The target was a GntR family transcriptional regulator from Acetobacteraceae, or possibly one domain of it. The site spanned helices and a glycine- and glutamate-rich loop near the start of its chain, along with helices and loops farther on.

Target sequence: MSTPQKTRLVSRSISDQLYDVLREQILNGEVGEGEPIRQDGIAAAFEISKIPVREALVRLQQDGLVSLHPKRGFFVTPLTRKEAEDVFHLRLLIEPEATALGAQSATEEDAKKAQACLEELESAVARQDPRRGVYNRLFHLALVQPAAGPTTIHVLTLLNVTADRYVRFHMHMQDIDTRANQEHRELMACWLAGNKREIEKLMRKHIQTTLDDLRGALK

The binder was a nanobody of 121 residues.

Starting sequence: DVQLVESGGGLVQAGGSLRLSCAASGFTFSYYAMYWGRQAPGKGREWVSGIYGNGDLTAYASSVKGRFTISRDNAKNTLYLQMNNLKPEDTALYYCARRNGGDTRPGAIYWGQGTQVTVSS

Co-folded model of the target and the binder:
């Protein structure tokens, strides 16, 4: 998209653009959890036909952000404690080892990419970018990618997209940004050093701390 | 159309308690996470507490955890904040909020008018 051809072969379809917009609206809480999605309303608001709307909604369903009910149609998948617990449990089982294995397989190019992703994430946090969850996922996936097969990437992407809904709930509740940036820097340093045990420990702590913040309920 | 109306503020001595209410209208209340925030005179806005649409999970700022309890009654479209063991530093205008997105810009959040809480030493 960066060159003279950005408007031709690389021109995004209406469905792709709508998918990105709706995904961010759902992740940002602009569309309420459990809220019915009105395809006619979306089509009218964007002045488009229903076909690209349905295509975008099917993609959102594959991400777990919307659900289809026979009577209600599409609706935003509700946030629940049970789903938060399940998603974070799976992340704790998979992500620490995947991150450590990435470090063991990383080339110098992989390391440069991961560092660039971290810098982009820190910049997004600093400017309070509403899409900082995207940068967070890209950073964490960059750490996993050097050793991961396509299935691992797919599963961790799904888990992290779903987790982002829950993280955005509490990112405004305390000075989480400063703590998270420090944790990411510490993780990056450890990842570059290749210490598998320490990477697993830091990543497990990072995920667990985020889950504990989500649980910030009465004990 | 979105309206949030806070009530229950007042003057209270340190160590005392207050219960704030927020009446919501103009949207399907149970679909949205809701928040309490506060602003002390001459200071910026501070997030206080949040609660999921179904009430399933709550979160608190560290400064109020263990003293404040957020709750909601979806049948009455009402959000609550029970404040116990109040301290002078809790003195602030308290407001409820519904986020219209992850954007923290003022225009992206629906706010109530607020209710004043004043804690005397």
């Amino acid at each position: 998209m960066s060159t003279p051809q950005k408007t031709r072969l690389v021109s995004r379809s209406i469905s792709d653009q709508l998918y990105d917009v709706l995904r961010e609206q759902i992740l940002n809480g602009e569309v309420g959890e459990g809220e019915p999605i009105r395809q006619d309303g979306i089509a009218a608001a964007f002045e488009i036909s229903k076909i690209p709307v349905r295509e975008a909604l099917v993609r959102l369903q594959q991400d777990g952000l919307v659900s289809l009910h026979p009577k209600r149609g599409f609706f935003v998948t509700p946030l629940t404690r049970k789903e938060a617990e399940d998603v974070f449990h799976l992340r704790l089982l998979i992500e620490p080892e995947a991150t450590a294995l990435g470090a063991q397989s990383a080339t110098e190019e992989d390391a440069k990419k991961a560092q660039a992703c971290l810098e982009e994430l820190e910049s997004a946090v600093a400017r309070q970018d509403p899409r900082r969850g995207v940068y967070n996922r890209l950073f964490h996936l960059a750490l996993v990618q050097p050793a991961a097969g396509p299935t691992t990437i797919h599963v961790l992407t799904l888990l992290n997209v779903t987790a982002d809904r829950y993280v955005r709930f509490h990112m405004h509740m305390q000075d989480i940004d400063t703590r998270a940036n420090q944790e990411h820097r510490e993780l990056m340093a450890c990842w570059l050093a290749g210490n598998k045990r320490e990477i697993e420990k830091l990543m497990r702590k990072h995920i667990q701390t985020t889950l504990d913040d989500l649980r910030g309920a009465l004990k | 159309d979105v309206q949030l109306v806070e009530s229950g503020g007042g003057l209270v001595q340190a160590g005392g308690s207050l219960r704030l209410s927020c009446a919501a209208s103009g949207f399907t209340f149970s679909y949205y996470a809701m928040y309490w925030g506060r602003q002390a005179p001459g200071k910026g806005r501070e997030w206080v507490s949040g609660i999921y649409g179904n009430g399933d999970l709550t979160a608190y700022a560290s400064s109020v955890k263990g003293r404040f309890t957020i709750s909601r009654d979806n049948a009455k479209n009402t959000l609550y904040l029970q404040m116990n063991n109040l301290k002078p530093e809790d003195t602030a205008l308290y407001y409820c909020a519904r986020r219209n997105g992850g954007d923290t810009r003022p225009g992206a959040i629906y706010w109530g008018q607020g209710t004043q809480v004043t804690v005397s030493s």

All structures and outcomes here were computed rather than measured, with each effect judged by comparing predicted interfaces. Every step edited the best design so far, called the baseline. Numbering is sequential along each chain and follows no antibody scheme.

The first step changed the binder's aspartate 103 to phenylalanine, in CDR3, the third binding loop. The starting design could not be placed reliably on the target, so the aspartate's contacts were unknown. If tested, the variant should come out ahead of the start, and it became the baseline. Phe103 settled among the target's Leu22, Gln25, Ile26, Val31, Ile37, Ile42 and Val76. This mostly hydrophobic pocket probably suited an aromatic ring better than a charged carboxylate, which is costly to take out of water.

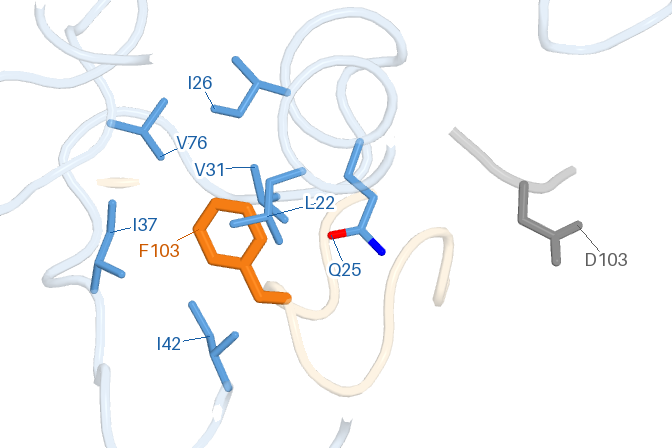
Aspartate 103 to phenylalanine near the target's Leu22, Ile26, Ile37 and Ile42, with the old binder laid onto the new pose, the old side chain gray, the new one orange and target residues blue. Each close-up shows one of several predicted models, with close polar atoms joined by dashes; the text counts only contacts that most of the models share.

Next door, the binder's glycine 102, which grazed the target's Glu30 and Val31, went to tyrosine. What this edit did, in the prediction, was reduce binding sharply, and it was dropped. The binder no longer had a dependable position. There may have been too little room for a ring, or the loop may have needed a backbone shape that glycine adopts most easily.

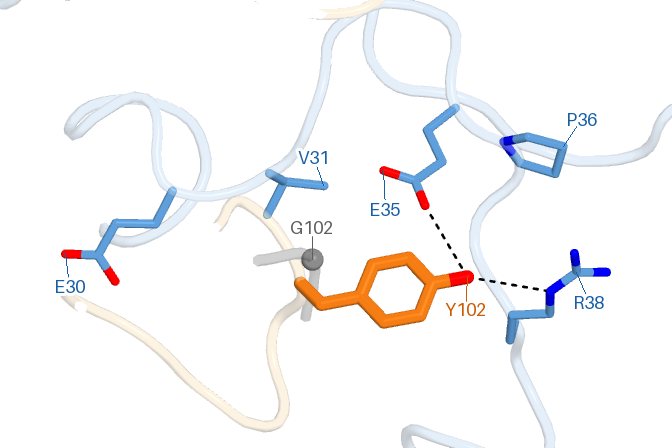
Glycine 102 to tyrosine, with the target's Glu30, Val31 and Glu35.

In CDR2, the binder's tyrosine 52 to phenylalanine removed the hydroxyl from a ring resting against the target's Leu79, Tyr166 and Phe169. The edit was expected to weaken binding and was set aside. Phe52 kept Leu79 and Phe169 but lost Tyr166, while the binder's Tyr31 lost its backbone hydrogen bond with the target's Glu33 and its packing on Gly34 and Glu35. That loosening of CDR1 may have been the real cost.

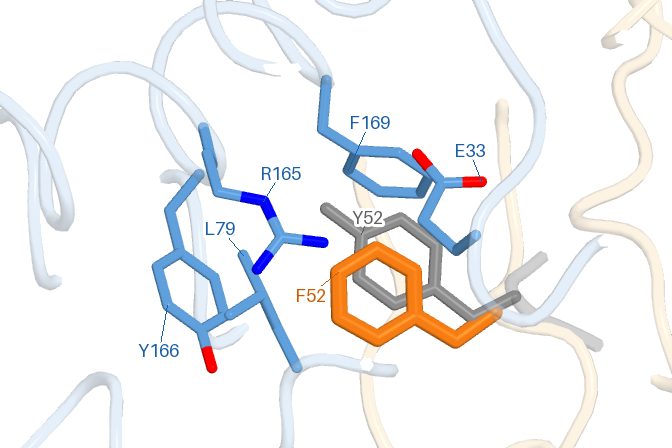
Tyrosine 52 to phenylalanine, with the target's Leu79, Tyr166 and Phe169.

Tyrosine 52 to methionine put a flexible chain in place of the same ring. Were it adopted, the target was predicted to be held about equally tightly, so the baseline stayed. Met52 also kept the target's Leu79 and Phe169 and lost Tyr166, and the binder's Asn100 lost a hydrogen bond to the target's Gly29 backbone. Losing Tyr166 alone therefore seemed unlikely to explain the phenylalanine result.

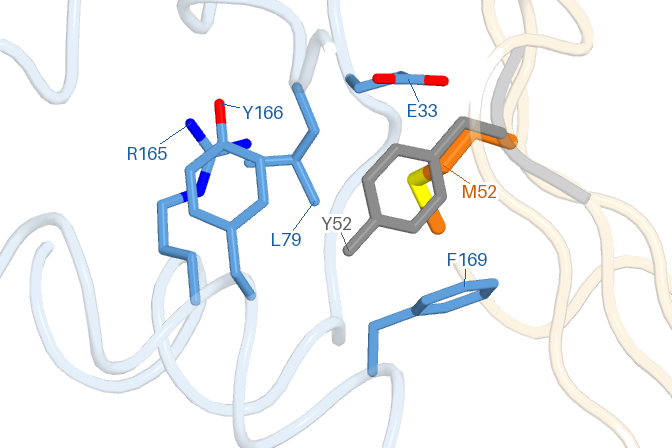
Tyrosine 52 to methionine, with the target's Leu79, Tyr166 and Phe169.

The next step paired two CDR2 edits, isoleucine 51 to phenylalanine and asparagine 54 to threonine. The isoleucine had brushed the target's Phe169, and the asparagine had hydrogen-bonded to the backbone of its Leu79. Put simply, the pair was predicted to make the binder stick far less tightly, and neither edit was kept. No trustworthy arrangement emerged. Added bulk or a lost hydrogen bond could have been responsible, but the two were not separated.

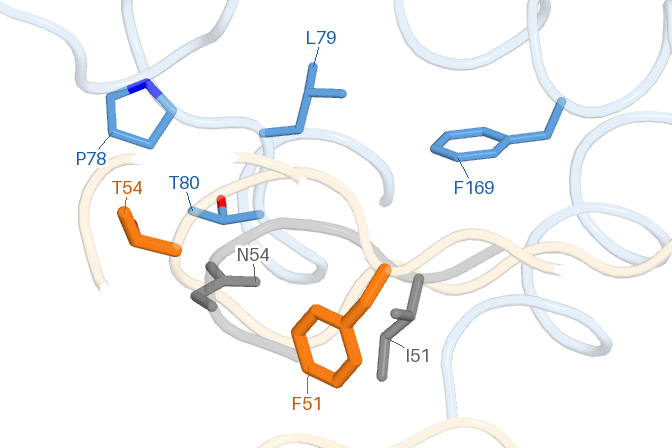
Isoleucine 51 to phenylalanine and asparagine 54 to threonine, with the target's Leu79 and Phe169.

The binder's arginine 99 to glutamine replaced a CDR3 side chain that lay against the target's His172 and hydrogen-bonded to it. Judged against the baseline, the variant's modelled hold was neither firmer nor looser, and arginine stayed. Gln99 only skimmed the target's Gly29, Glu30 and Val31, and the binder's Asn100 lost its bond to Gly29. The arginine's contact with His172 appeared dispensable in this design.

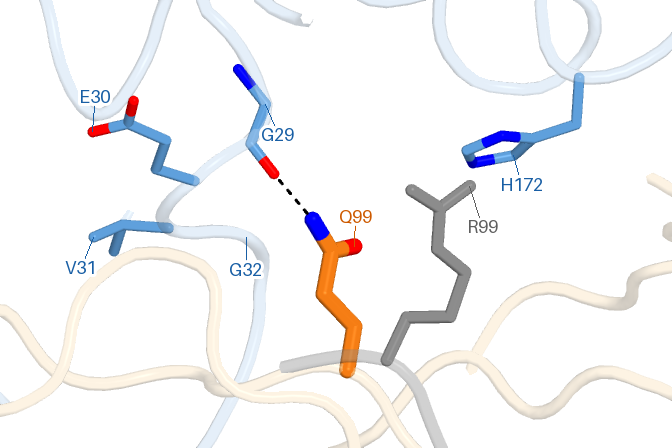
Arginine 99 to glutamine, with the target's Gly29, Glu30, Val31 and His172.

Alanine 33 to lysine, in CDR1, was then combined with tyrosine 52 to methionine. The alanine had only just reached the target's Phe169, which the tyrosine contacted along with Leu79 and Tyr166. In a test, this variant should come out about level with the baseline, and it was not carried forward. Lys33 formed a salt bridge with the target's Glu33 and leaned on Phe169, Met52 again lacked Tyr166, and the binder's Gly101 gained a backbone hydrogen bond with the target's Gly32. The salt bridge may only have repaid the cost of stripping water from its charges.

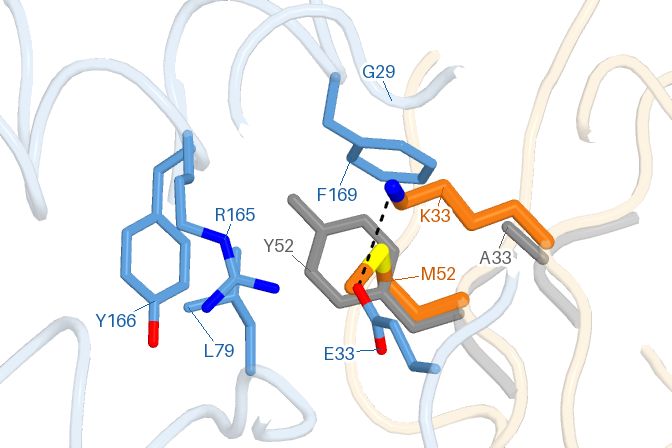
Alanine 33 to lysine and tyrosine 52 to methionine, with the target's Glu33, Leu79 and Phe169.

Another step joined tyrosine 31 to leucine in CDR1 with proline 106 to asparagine in CDR3. The tyrosine had lain along the target's Gly34, Glu35 and Pro36, sharing a backbone hydrogen bond with Glu33, and the proline had rested on the target's Gln25. The computed effect was to reduce binding, so both edits were discarded. The binder's placement became uncertain, perhaps through losing a broad ring, proline's stiffness, or both.

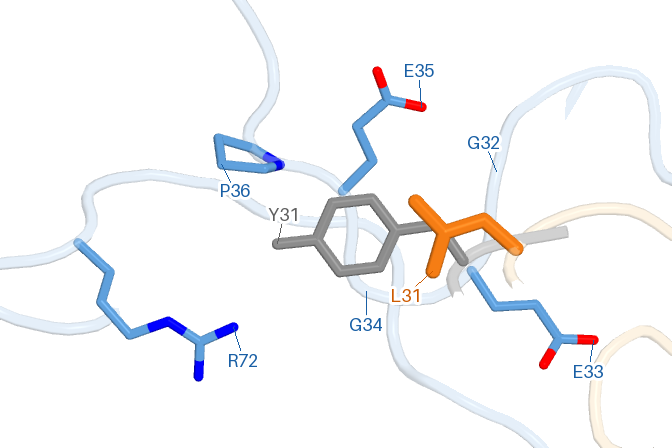
Tyrosine 31 to leucine, with the target's Glu33, Gly34, Glu35 and Pro36.

Back in CDR2 came glycine 50 to asparagine and threonine 58 to isoleucine. The glycine had made glancing contact with the target's Phe169 and Met173, and the threonine had hydrogen-bonded to the backbone of its Ala217. The pair was expected to weaken binding, and the baseline stood. With no reliable complex to inspect, crowding at position 50 and the missing hydroxyl at 58 both remained possible causes.

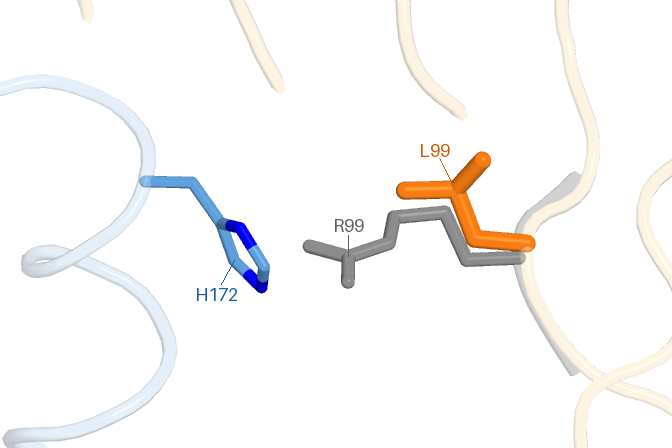
Glycine 50 to asparagine and threonine 58 to isoleucine, with the target's Phe169, Met173 and Ala217.

The binder's tyrosine 32 to aspartate altered a CDR1 residue that sat on the target's Gly32 and hydrogen-bonded to its Glu35. Before its outcome, the order needs a correction: one step came ahead of the edits at positions 50 and 58. It changed the binder's arginine 99, the partner of the target's His172, to leucine. The target was predicted to be held about equally tightly, and arginine stayed. Leu99 scarcely reached the target's Gly29, but the binder's Gly101 gained a backbone hydrogen bond with the target's Gly32, and its Thr104 met the target's Gly41, possibly offsetting the loss.

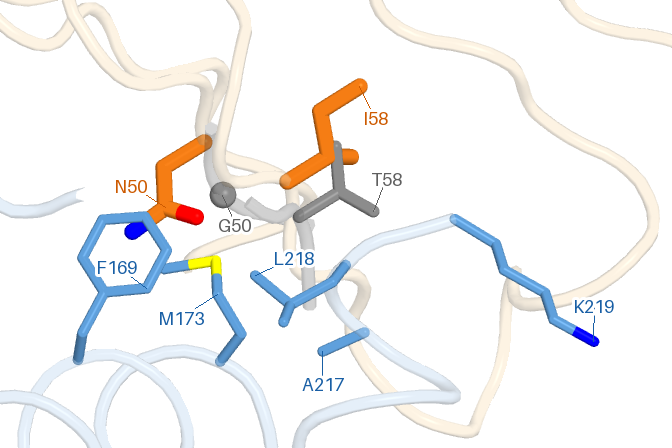
Glycine 50 to asparagine and threonine 58 to isoleucine appear here with the target's Phe169, Met173 and Ala217, whereas the preceding close-up in fact shows arginine 99 to leucine with the target's His172.

As for tyrosine 32 to aspartate, it was predicted to make the binder stick far less tightly and was dropped. The variant found no convincing position. A short acidic side chain would probably have lost the ring's packing and been repelled by the target's Glu35.

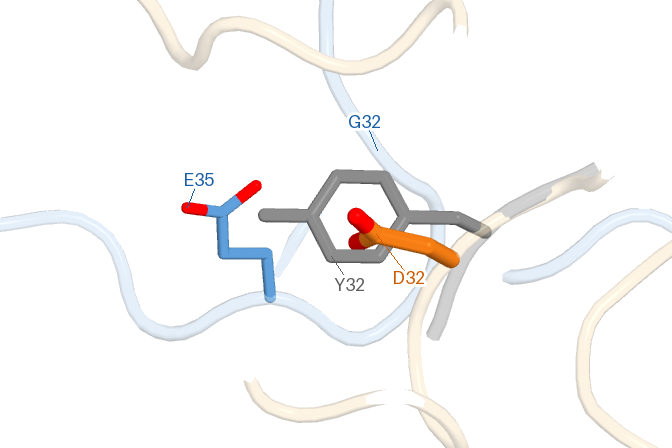
Tyrosine 32 to aspartate, with the target's Gly32 and Glu35.

Glycine 53 to alanine in CDR2 came with asparagine 100 to serine in CDR3. The glycine had grazed the target's Glu33, while the asparagine had contacted its Glu30 and Val31 and hydrogen-bonded to the backbones of Gly29 and Val31. Against the baseline, the predicted hold was far firmer, and both edits were carried forward. Ala53 packed against Glu33, and Ser100 kept the packing without the hydrogen bonds. The binder's Tyr35 gained the target's His172, while its Leu57 and Pro106 left the target's Tyr166 and Gln25, respectively. The loops may have seated better, though neither edit could be credited alone.

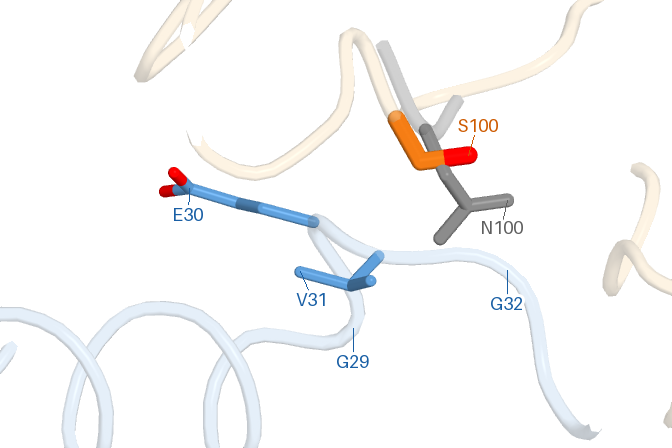
Asparagine 100 to serine, with the target's Gly29, Glu30 and Val31.

In CDR3, serine 100 to aspartate was paired with phenylalanine 103 to isoleucine. The serine had touched the target's Glu30 and Val31, and the phenylalanine had filled the hydrophobic pocket, its backbone bonded to the target's Gln25. If tested, the variant should fall far behind the baseline, and it was rejected. Asp100 hardly met Glu30, and Ile103 reached only the target's Leu22, Ile42 and Phe46. The binder's Tyr35 and Arg99 also stopped packing on the target's His172. Charge repulsion and a poorly filled pocket were both plausible causes.

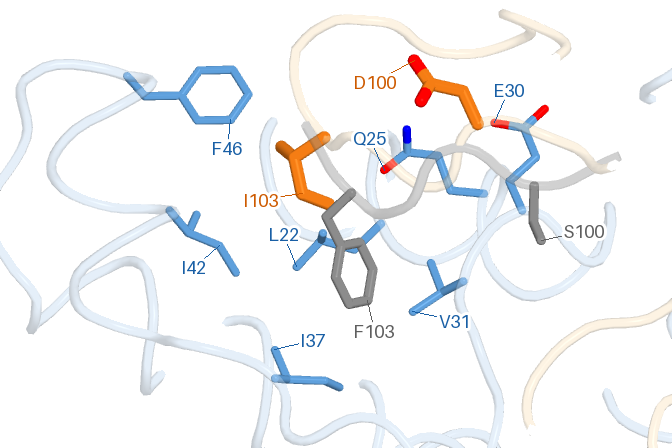
Serine 100 to aspartate and phenylalanine 103 to isoleucine, with the target's Leu22, Glu30, Ile42 and Phe46.

The binder's arginine 99, still bonded to the target's His172, then went to isoleucine. In the prediction, this greatly reduced binding, so arginine remained. Ile99 had no lasting target contact, and the binder's Gly107 lost its backbone hydrogen bond to the target's Glu30. Since glutamine and leucine had been tolerated, losing His172 seemed an incomplete explanation. Isoleucine's branching near the backbone may have distorted the loop, or the newer baseline may have relied more on arginine.

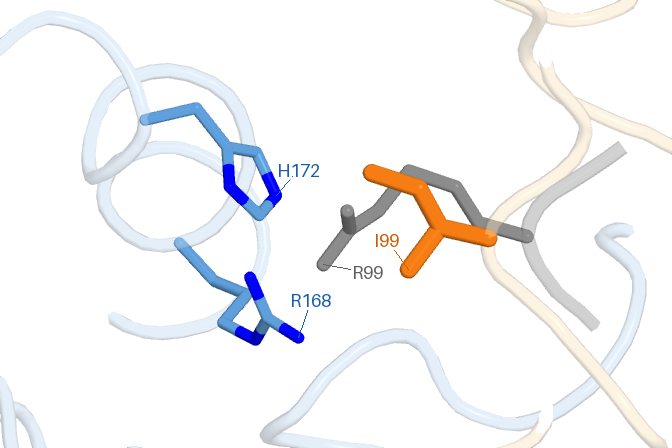
Arginine 99 to isoleucine, with the target's Arg168 and His172.

Arginine 99 to histidine was tried alongside glycine 102 to leucine. The binder's arginine had engaged the target's His172, and its glycine now shared a backbone hydrogen bond with the target's Glu30. The pair was expected to weaken binding severely and was not kept. His99 lay against Glu30, Leu102 contacted the target's Gln25, Val31 and Ile42, and the binder's Phe103 lost the target's Leu22. Leucine may have competed with the ring for its pocket, although histidine could have contributed too.

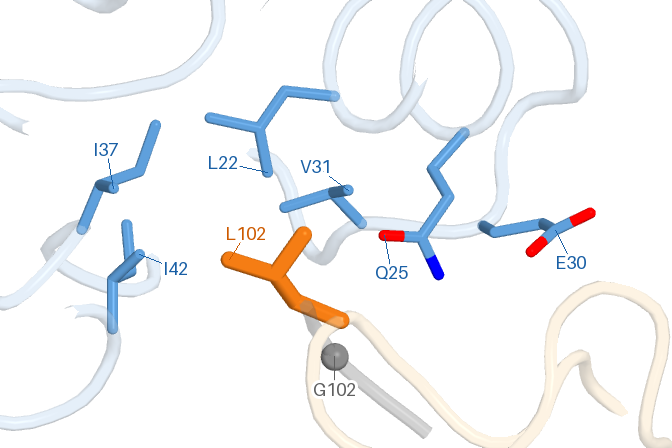
Glycine 102 to leucine, with the target's Gln25, Glu30, Val31 and Ile42.

In CDR2, tyrosine 52 to serine was combined with leucine 57 to isoleucine. The tyrosine had covered the target's Leu79, Thr80, Tyr166 and Phe169, and the leucine its Arg81 and Leu218. With these edits adopted, the target was predicted to be held more tightly, and the variant became the baseline. Ser52 kept only Leu79, while Ile57 contacted Thr80, Arg81, Tyr166 and Phe169. The small serine may have made room for isoleucine to take over the ring's surface, but neither edit was tried alone.

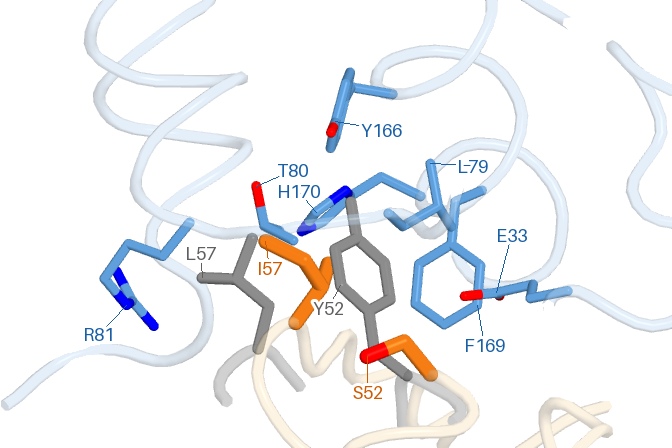
Tyrosine 52 to serine and leucine 57 to isoleucine, with the target's Leu79, Thr80, Arg81, Tyr166 and Phe169.

That design was the best overall, with predicted binding far better than the start's. It carried Ser52, Ala53, Ile57, Ser100 and Phe103.

Final sequence: DVQLVESGGGLVQAGGSLRLSCAASGFTFSYYAMYWGRQAPGKGREWVSGISANGDITAYASSVKGRFTISRDNAKNTLYLQMNNLKPEDTALYYCARRSGGFTRPGAIYWGQGTQVTVSS

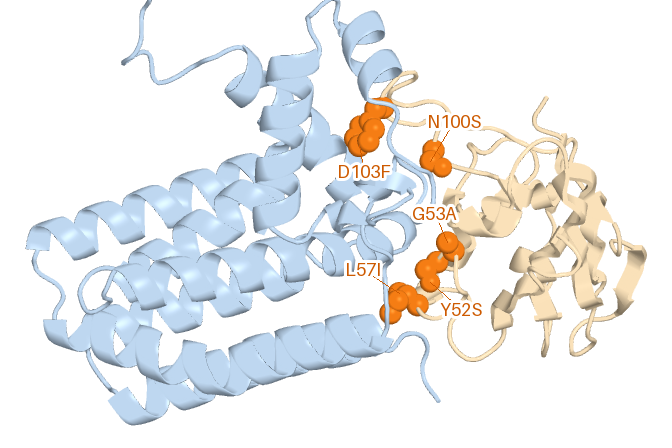
The whole final complex, with the target pale blue, the binder pale orange and side chains that differ from the start as orange spheres.

For this target, the predictions favored an aromatic ring at binder position 103, filling the pocket around the target's Leu22, Ile26 and Ile42. Beside it they favored glycine at 102 and a small neutral residue at 100, lying close to the target's Glu30 and Val31. Tyrosines at binder positions 31 and 32 and an alanine at 53 covered more of that acidic loop. On the patch around the target's Leu79, Tyr166 and Phe169, the preferred combination was a small residue at binder position 52 with a branched hydrophobic one at 57.

The predictions disfavored aspartate near the acidic loop or in the pocket, bulky side chains at binder position 102, phenylalanine at 52 and isoleucine at 99, where nothing tried surpassed arginine. The paired edits at 51 and 54, at 50 and 58, and at 31 and 106 also fared poorly. Overall, close fit appeared to count for more than added salt bridges or hydrogen bonds.